The target is elongation factor 1-beta from the TACK group, possibly a single domain of it.

Target sequence: MGAILVVYKVFPEDIVEDFEPLKAKIKAILPQASAIEGWGTEDVAFGLKALLVQIRFPEDKMGVVEEFEQALAKIQGVSQAEAFNIRRTSRD

Starting nanobody, numbered sequentially along the chain: QLQLVESGGGLVQAGGSMRLSCAASGSGYTLVSGWHRQAPGKQRELVAAIGKGSTKYDDSVKGRFTISRDNTKNTVYLQMNSLKVEDTAVYYCARLALGGGLRKYWGQGTQVTVSS

Folding the sequences together gives this model.
């Protein structure tokens, strides 16, 4: 079964030293049949870091990516989120 | 487009105090404001940063420097107390802001010289 792999770069609205609360909020909005495959951080500027998350979405569910992206942008404490890397897994 | 202008630098004796100001003009929503410094022959380093409800300081200035802001004047300050010769540098204010994309903006720099 094919999947859509997306890495999101999530910009907090403030300097964040501990990302666990934000990670929990992201986990809470994860769509059905989707999985978080990993986390990371990236220095942005002036002590602000972005949170990176890779998500596997089911290829055969319409609207699941858009639903997640709309919810992600509305999380309290997020100033901006963008897809950073998008890949499809193939099946023969 | 955001423009930043530093002021308040100059010559000060060790143990003294100085306040730097960074006035901003133009458009953009600021996520983080900061002060950096560059000593002769060294790379620019973060000194202090202020976000919506947080501050961050380099260990070498904790307890001596205070970053603050006045949103009505769109101005960020760096209060420097108990100054040391090692604090001698050009100080730059900076902002991470949204204005058609996430961008870093820098001021021109102001010299701070601490004499012994």
């Amino acid at each position: 079964m094919g999947a859509i792999l997306v890495v999101y770069k999530v910009f907090p609205e403030d300097i964040v030293e501990d990302f666990e609360p934000l990670k929990a909020k992201i986990k809470a909005i994860l769509p059905q049949a989707s999985a978080i495959e990993g986390w990371g951080t990236e220095d942005v500027a002036f002590g602000l870091k972005a949170l990176l998350v890779q998500i596997r979405f089911p290829e055969d569910k319409m609207g699941v990516v858009e639903e997640f992206e709309q919810a992600l942008a509305k999380i309290q404490g997020v100033s901006q989120a963008e897809a950073f890397n998008i890949r499809r897994t193939s099946r023969d | 487009q955001l423009q930043l202008v530093e002021s308040g630098g100059g010559l000060v004796q060790a143990g003294g105090s100085m306040r730097l100001s960074c006035a901003a003009s133009g458009s953009g929503y600021t996520l983080v404001s900061g002060w950096h410094r560059q000593a002769p022959g060294k790379q620019r380093e973060l000194v202090a940063a202020i976000g919506k409800g947080s501050t961050k300081y380099d260990d070498s200035v904790k307890g001596r420097f205070t970053i603050s802001r006045d949103n009505t004047k769109n101005t960020v300050y760096l209060q420097m107390n108990s100054l040391k010769v090692e604090d001698t540098a050009v100080y730059y204010c900076a902002r991470l802001a949204l204005g058609g994309g996430l961008r870093k903006y820098w001021g021109q720099g102001t010299q701070v010289t601490v004499s012994s």

All structures and binding effects here are model predictions, so experiments might show something different.

## Mutant 1

Two mutations in the binder's CDR2, G to Y at position 51 and S to I at position 54, give a predicted loss, so the starting design remains the baseline. G51 lies at the edge of target D14 and I15, while S54 hydrogen-bonds to D14. The mutant cannot be placed reliably, but tyrosine may crowd the loop, and isoleucine lacks serine's hydroxyl.

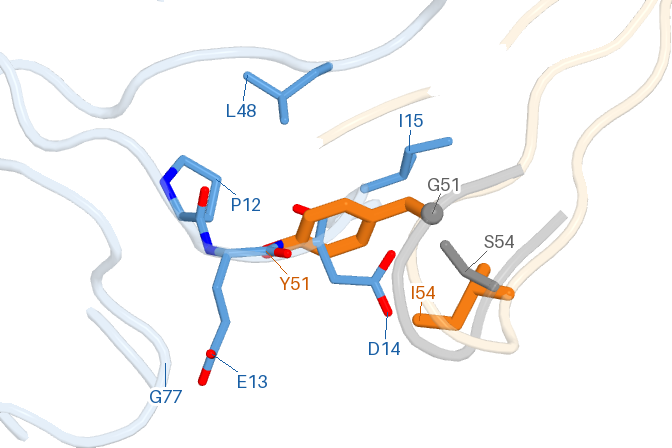
G to Y at position 51 and S to I at position 54, overlaid on the baseline pose, with old side chains gray, new ones orange, and target residues, including E13, D14 and I15, blue. These views use one predicted model apiece and draw its polar contacts as dashes; a bond that most other predictions lack is treated as absent in the text.

## Mutant 2

The calculation disfavors A to Y at position 49 with K to R at position 56, both in CDR2. In the baseline, the small A49 rests against target F46, and K56 only brushes target I15, E17 and G47. No dependable pose emerges, so crowding of F46 by tyrosine is only a possibility.

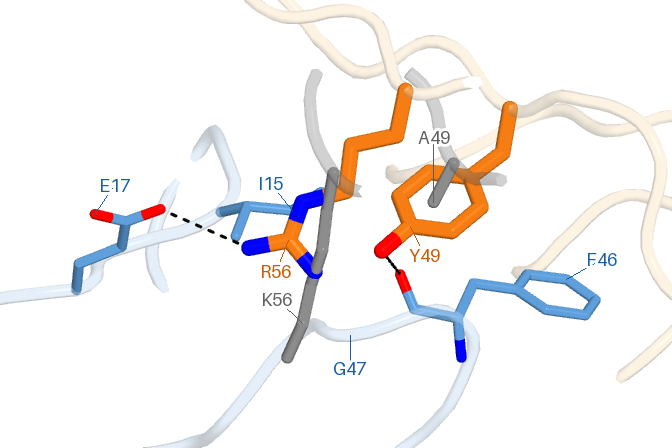
A to Y at position 49 and K to R at position 56, with target I15, E17, F46 and G47.

## Mutant 3

Y to R at position 29 in CDR1, with G to D at position 53 in CDR2, is predicted to improve binding, and both enter the baseline. Y29 had no stable contact, and R29 just reaches target S79. D53 keeps the backbone hydrogen bond to target D14 but brings two negative charges together. These contacts do not readily explain the gain.

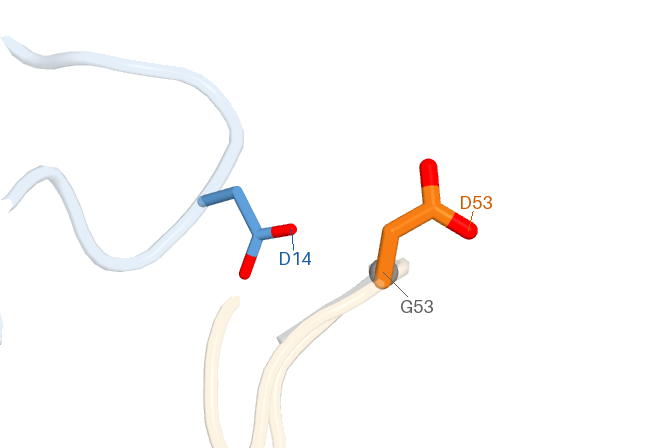
G to D at position 53, beside target D14.

## Mutant 4

In CDR3, R to L at position 95 and L to S at position 98 make a mutant that is inferior by the score. R95 only grazed target F46, as L98 did target S79 and Q80. With such slight contacts and no trustworthy model of the new complex, the cause is unclear.

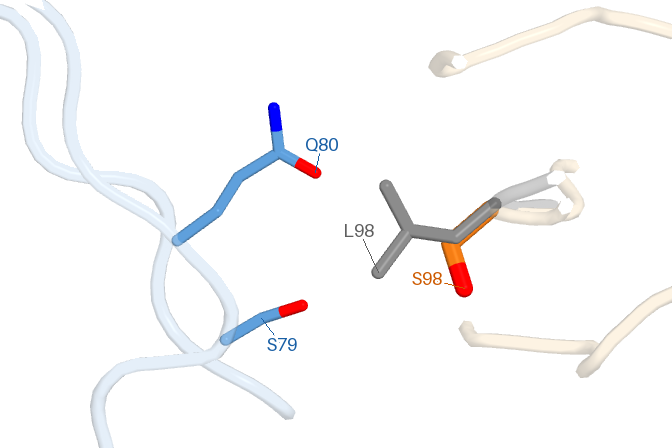
L to S at position 98, near target S79 and Q80.

## Mutant 5

Combining L to Y at position 31 in CDR1 with L to F at position 102 in CDR3 is predicted to impair binding. L31 lay against target S79; Y31 also reaches target P12, E13 and L48 and hydrogen-bonds to the P12 backbone. F102 keeps target F11 and adds V44. However, binder V32, L96 and K104 lose their packing with target I15, L48 and F46, respectively, which may outweigh the additions.

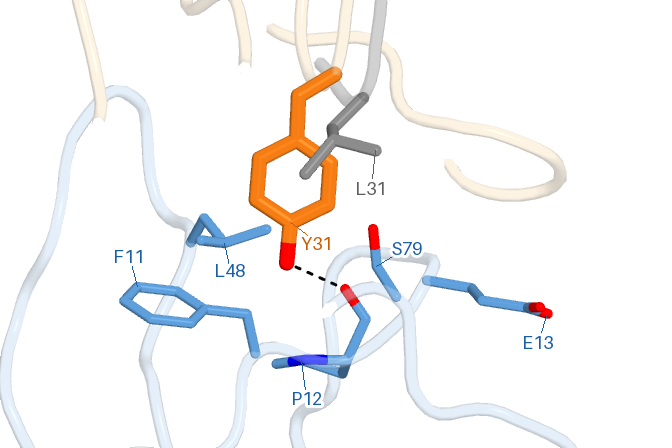
L to Y at position 31, among target F11, P12, E13, L48 and S79.

## Mutant 6

With R to Y at position 29 and K to P at position 104, the nanobody is less likely to bind, by the model. Y29 gives up the light touch on target S79. In CDR3, P104 retains target F46, but both it and L96 lose target A45, although L98 gains target Q80. Proline's constrained backbone may shift this loop.

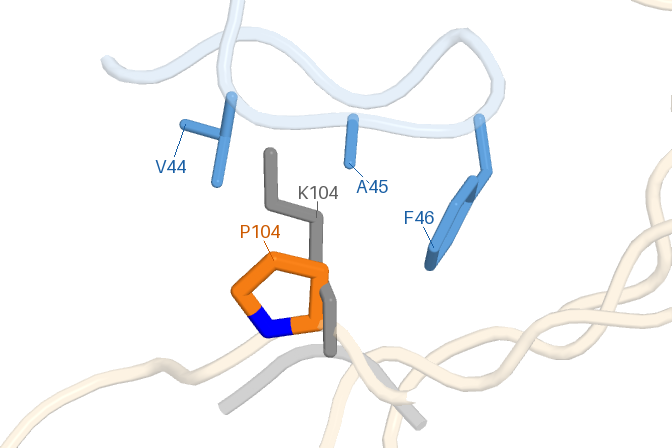
K to P at position 104, with target V44, A45 and F46.

## Mutant 7

L to W at position 31 with S to R at position 54 is favored by the calculation, and this mutant becomes the baseline. Where leucine met target S79, tryptophan covers target F11, P12 and V44 and hydrogen-bonds to the P12 backbone. An indole suits such a site, offering a broad nonpolar face and an NH donor.

R54 trades serine's hydrogen bond to target D14 for a backbone one and lies along D14 and I15. Binder R29 and K56 gain hydrogen bonds to target S79 and G47, respectively, while L96 and K104 lose some packing. This comparison alone cannot divide the credit between the mutations.

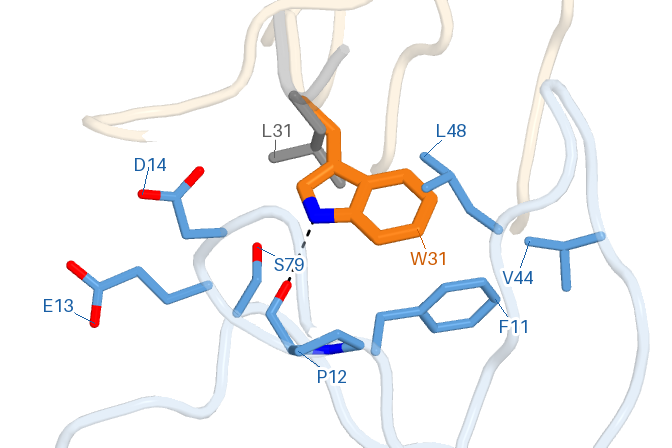
L to W at position 31, with target residues including F11, P12, V44 and S79.

## Mutant 8

A large predicted loss follows V to A at position 32 in CDR1 and L to K at position 96 in CDR3. The shorter A32 keeps target F46 but loses L48, while residue 96 moves from target A45 and F46 to V44 and A45. Thinning the nonpolar cover of this patch while bringing a charge to it is probably costly.

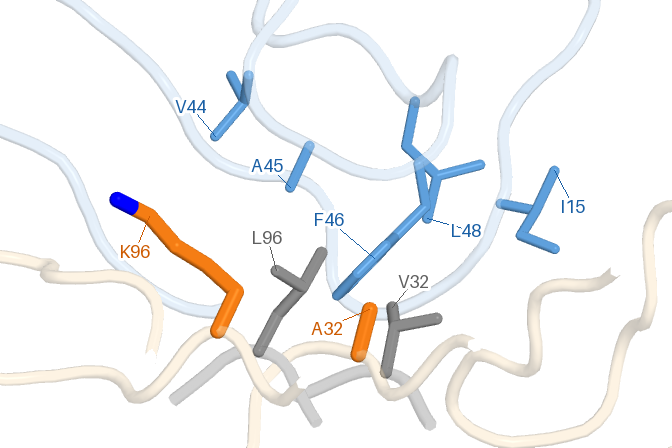
V to A at position 32 and L to K at position 96, around target V44, A45, F46 and L48.

## Mutant 9

G to I at position 34 in CDR1, paired with L to Q at position 98, is disfavored by the calculation. I34 meets target F46 and L48, where glycine made little contact, but binder V32 loses F46, suggesting competition for space. Q98 exchanges packing against target F11 and Q80 for a hydrogen bond to S79, while binder R29 and K56 both lose hydrogen bonds.

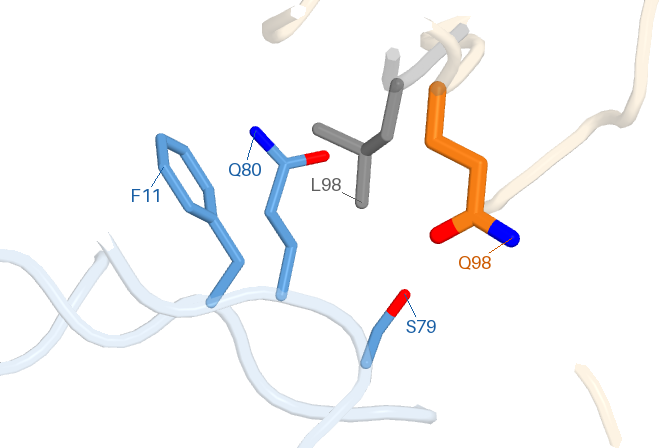
L to Q at position 98, near target F11, S79 and Q80.

## Mutant 10

G to A at position 28 in CDR1 and G to T at position 101 in CDR3 yield a predicted gain and are carried forward. Neither new residue holds a steady contact, though G101 had skimmed target Q80 and E82. Binder G100, however, gains a backbone hydrogen bond to Q80. The benefit may be indirect, since replacing glycine narrows the conformations open to a loop.

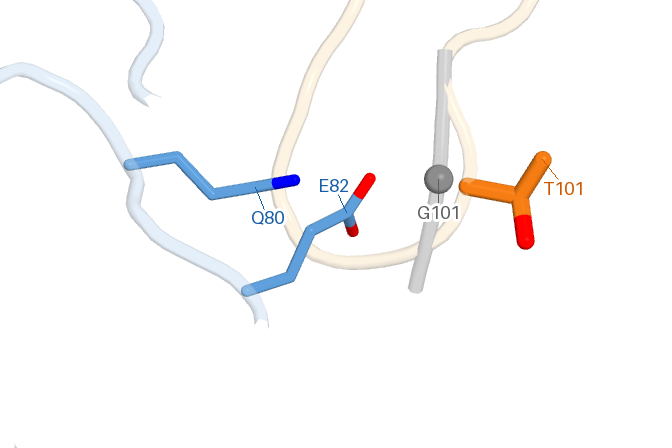
G to T at position 101, with target Q80 and E82.

## Mutant 11

Predicted binding is essentially unchanged by T to W at position 55 in CDR2 with L to M at position 102, so the baseline stands. Like threonine, W55 hardly reaches target I15. M102 keeps target F11 and adds V44, and binder W31 picks up target L48. Additional contacts need not bring an advantage.

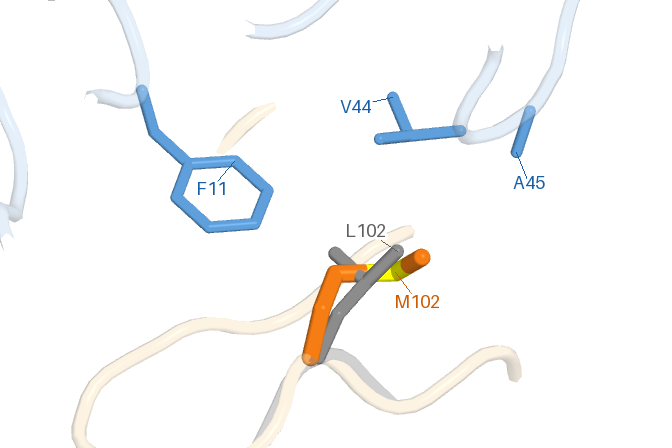
L to M at position 102, beside target F11, V44 and A45.

## Mutant 12

The mutant with G to W at position 34 and A to F at position 94 is far inferior by the score. Both rings press against target F46, with W34 also reaching target L48 and F94, in CDR3, reaching target A45. Binder V32 and framework L46 lose their own contacts with F46, so the added bulk appears to displace existing packing.

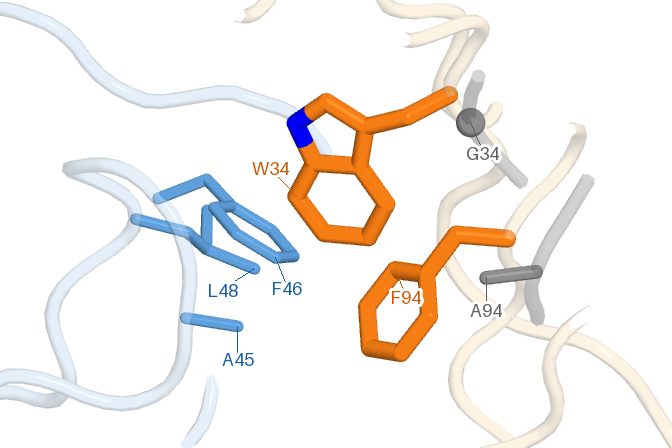
G to W at position 34 and A to F at position 94, around target A45, F46 and L48.

## Mutant 13

Together, V to L at position 32 and G to L at position 51 are predicted to impair binding severely. V32 fitted among target I15, F46 and L48, and G51 bordered target D14 and I15. The mutant's placement is uncertain, but as in mutant 1, position 51 may lack room for a large side chain.

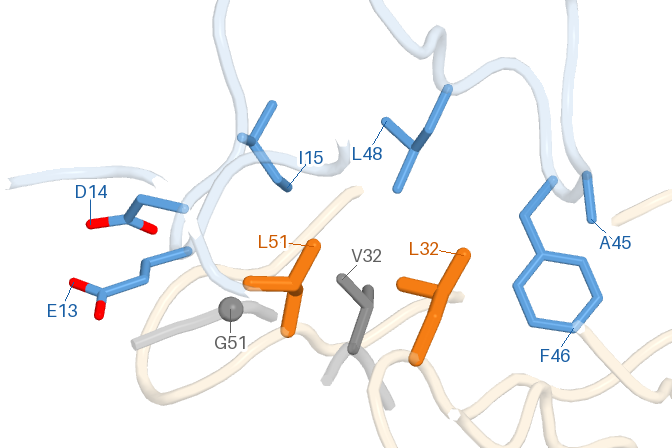
V to L at position 32 and G to L at position 51, near target D14, I15, F46 and L48.

## Mutant 14

The calculation strongly disfavors W to L at position 31 with R to S at position 54, which restores both starting residues. L31 returns to target S79, giving up F11, P12, V44 and the hydrogen bond to the P12 backbone. S54 still bonds to target D14 but no longer lies against I15, and binder R29 loses its bonds to target S79. The result mirrors mutant 7, again without separating the two positions.

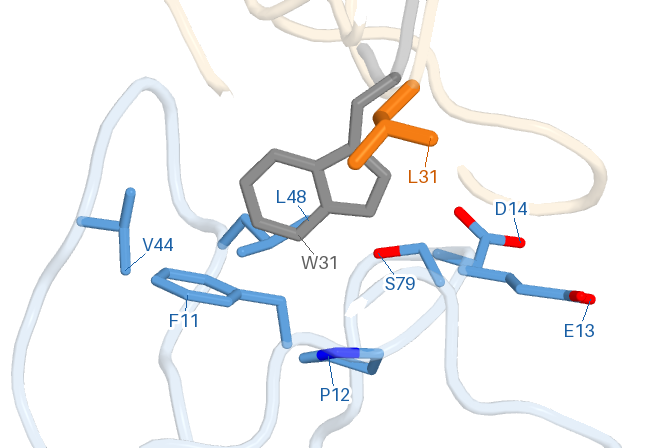
W to L at position 31, with target residues including F11, P12, V44 and S79.

## Mutant 15

In CDR1, R to W at position 29 and S to K at position 33 produce a large predicted loss. R29 hydrogen-bonded to target S79 and Q80, and S33 lightly touched target F46; neither replacement finds a lasting partner. Binder L102 also loses target F11. Arginine's reach and multiple donors plausibly matter, though K33 may contribute to the loss.

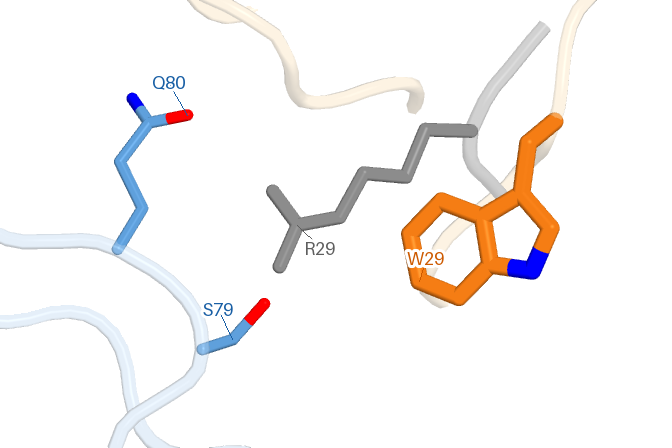
R to W at position 29, with target S79 and Q80.

## Mutant 16

L to F at position 96 and G to W at position 100 leave the nanobody much less likely to bind, by the model. F96 contacts target A45 and F46, just as leucine did. W100 loses glycine's backbone hydrogen bond to target Q80 and only grazes E82. CDR3 may need glycine to make that bond, although a poorer fit of F96 cannot be excluded.

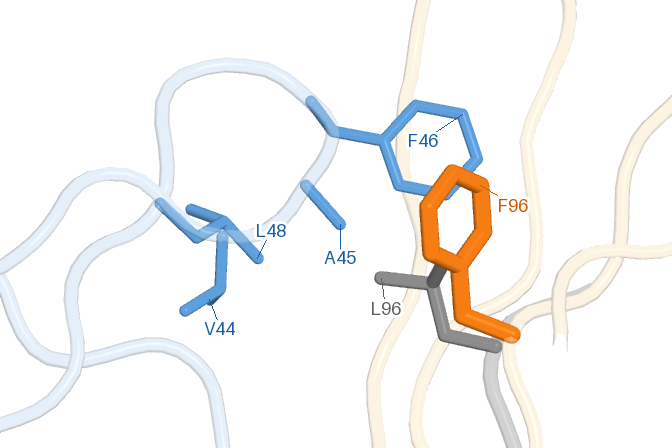
L to F at position 96, among target V44, A45, F46 and L48.

## Mutant 17

Pairing W to L at position 31 with K to L at position 56 is predicted to impair binding greatly. The indole's contacts with target F11, P12 and V44 disappear again. L56 rests on target I15 and G47 but cannot keep lysine's hydrogen bond to the G47 backbone. New salt bridges, from binder R29 to target E13 and binder R54 to target E17, apparently fail to compensate.

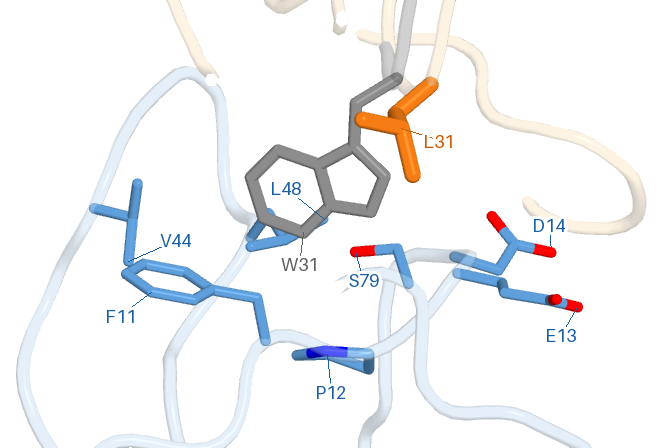
W to L at position 31, near target F11, P12, E13, V44 and S79.

## Mutant 18

S to V at position 33 with G to R at position 34 is heavily disfavored by the calculation. Both original CDR1 residues sit at the fringe of target F46. No reliable complex is obtained, but a long, charged arginine would plausibly fit poorly beside that enclosed ring.

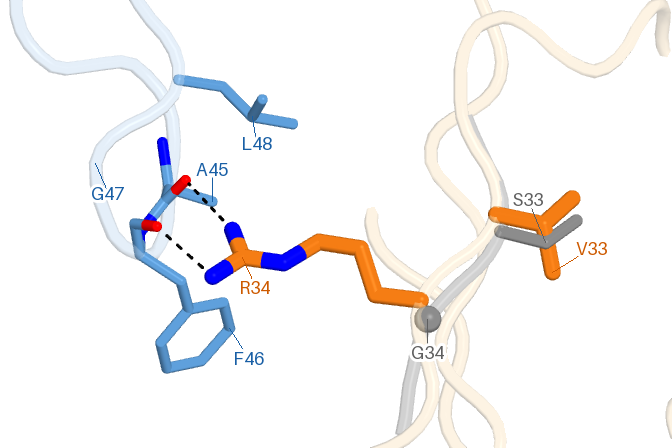
S to V at position 33 and G to R at position 34, with target A45, F46, G47 and L48.

## Mutant 19

R to S at position 54 with K to L at position 56 is about level by the score, and the baseline is kept. S54 hydrogen-bonds to target D14 without arginine's packing, L56 loses the bond to target G47, and binder W31 gains target L48. Each mutation earlier accompanied the removal of W31, so their tolerance here points to that removal as the main cause of the predicted losses in mutants 14 and 17.

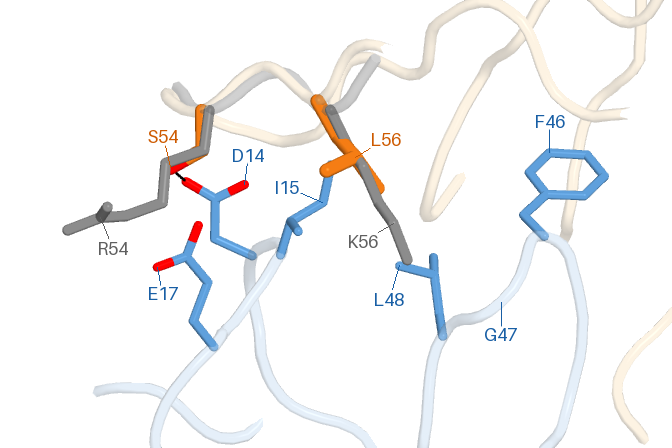
R to S at position 54 and K to L at position 56, near target D14, I15, G47 and L48.

## What the target favors

The best design is mutant 10, which carries A28, R29, W31, D53, R54 and T101. It is far superior to the start by the score, and its interface is predicted with moderate confidence.

Final sequence: QLQLVESGGGLVQAGGSMRLSCAASGSARTWVSGWHRQAPGKQRELVAAIGKDRTKYDDSVKGRFTISRDNTKNTVYLQMNSLKVEDTAVYYCARLALGGTLRKYWGQGTQVTVSS

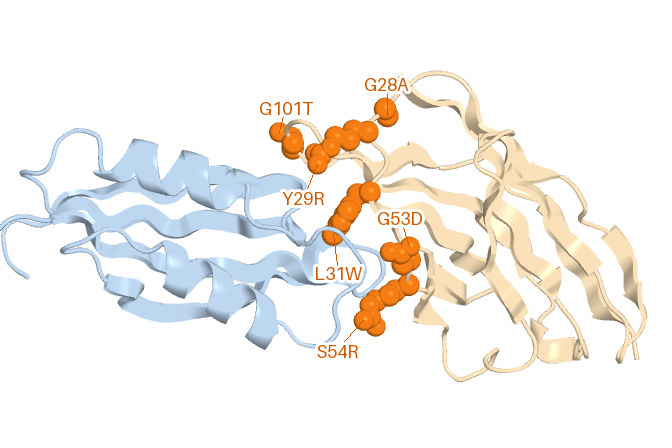
The final complex, with the target pale blue, the binder pale orange, and side chains that differ from the start as orange spheres.

The predictions most clearly favor tryptophan at binder position 31, covering target F11, P12 and V44 and bonding to the P12 backbone. Around target F46, they favor keeping the binder's modest nonpolar V32, A94 and L96, alongside framework H36 and L46. Target S79 and Q80 appear best served by hydrogen bonds, from binder R29 to both and from the G99 and G100 backbone to Q80, with binder L98 and L102 against target F11.

In CDR2, K52 pairs with target E13, and the loop backbone holds target D14. Binder positions 54 and 56 are more permissive, accepting serine and leucine together.

Because the mutations came in pairs, the cautions are inferences. The predictions argue against large side chains at binder positions 34 and 51, extra bulk or charge around target F46, and new contacts that come at the expense of established ones.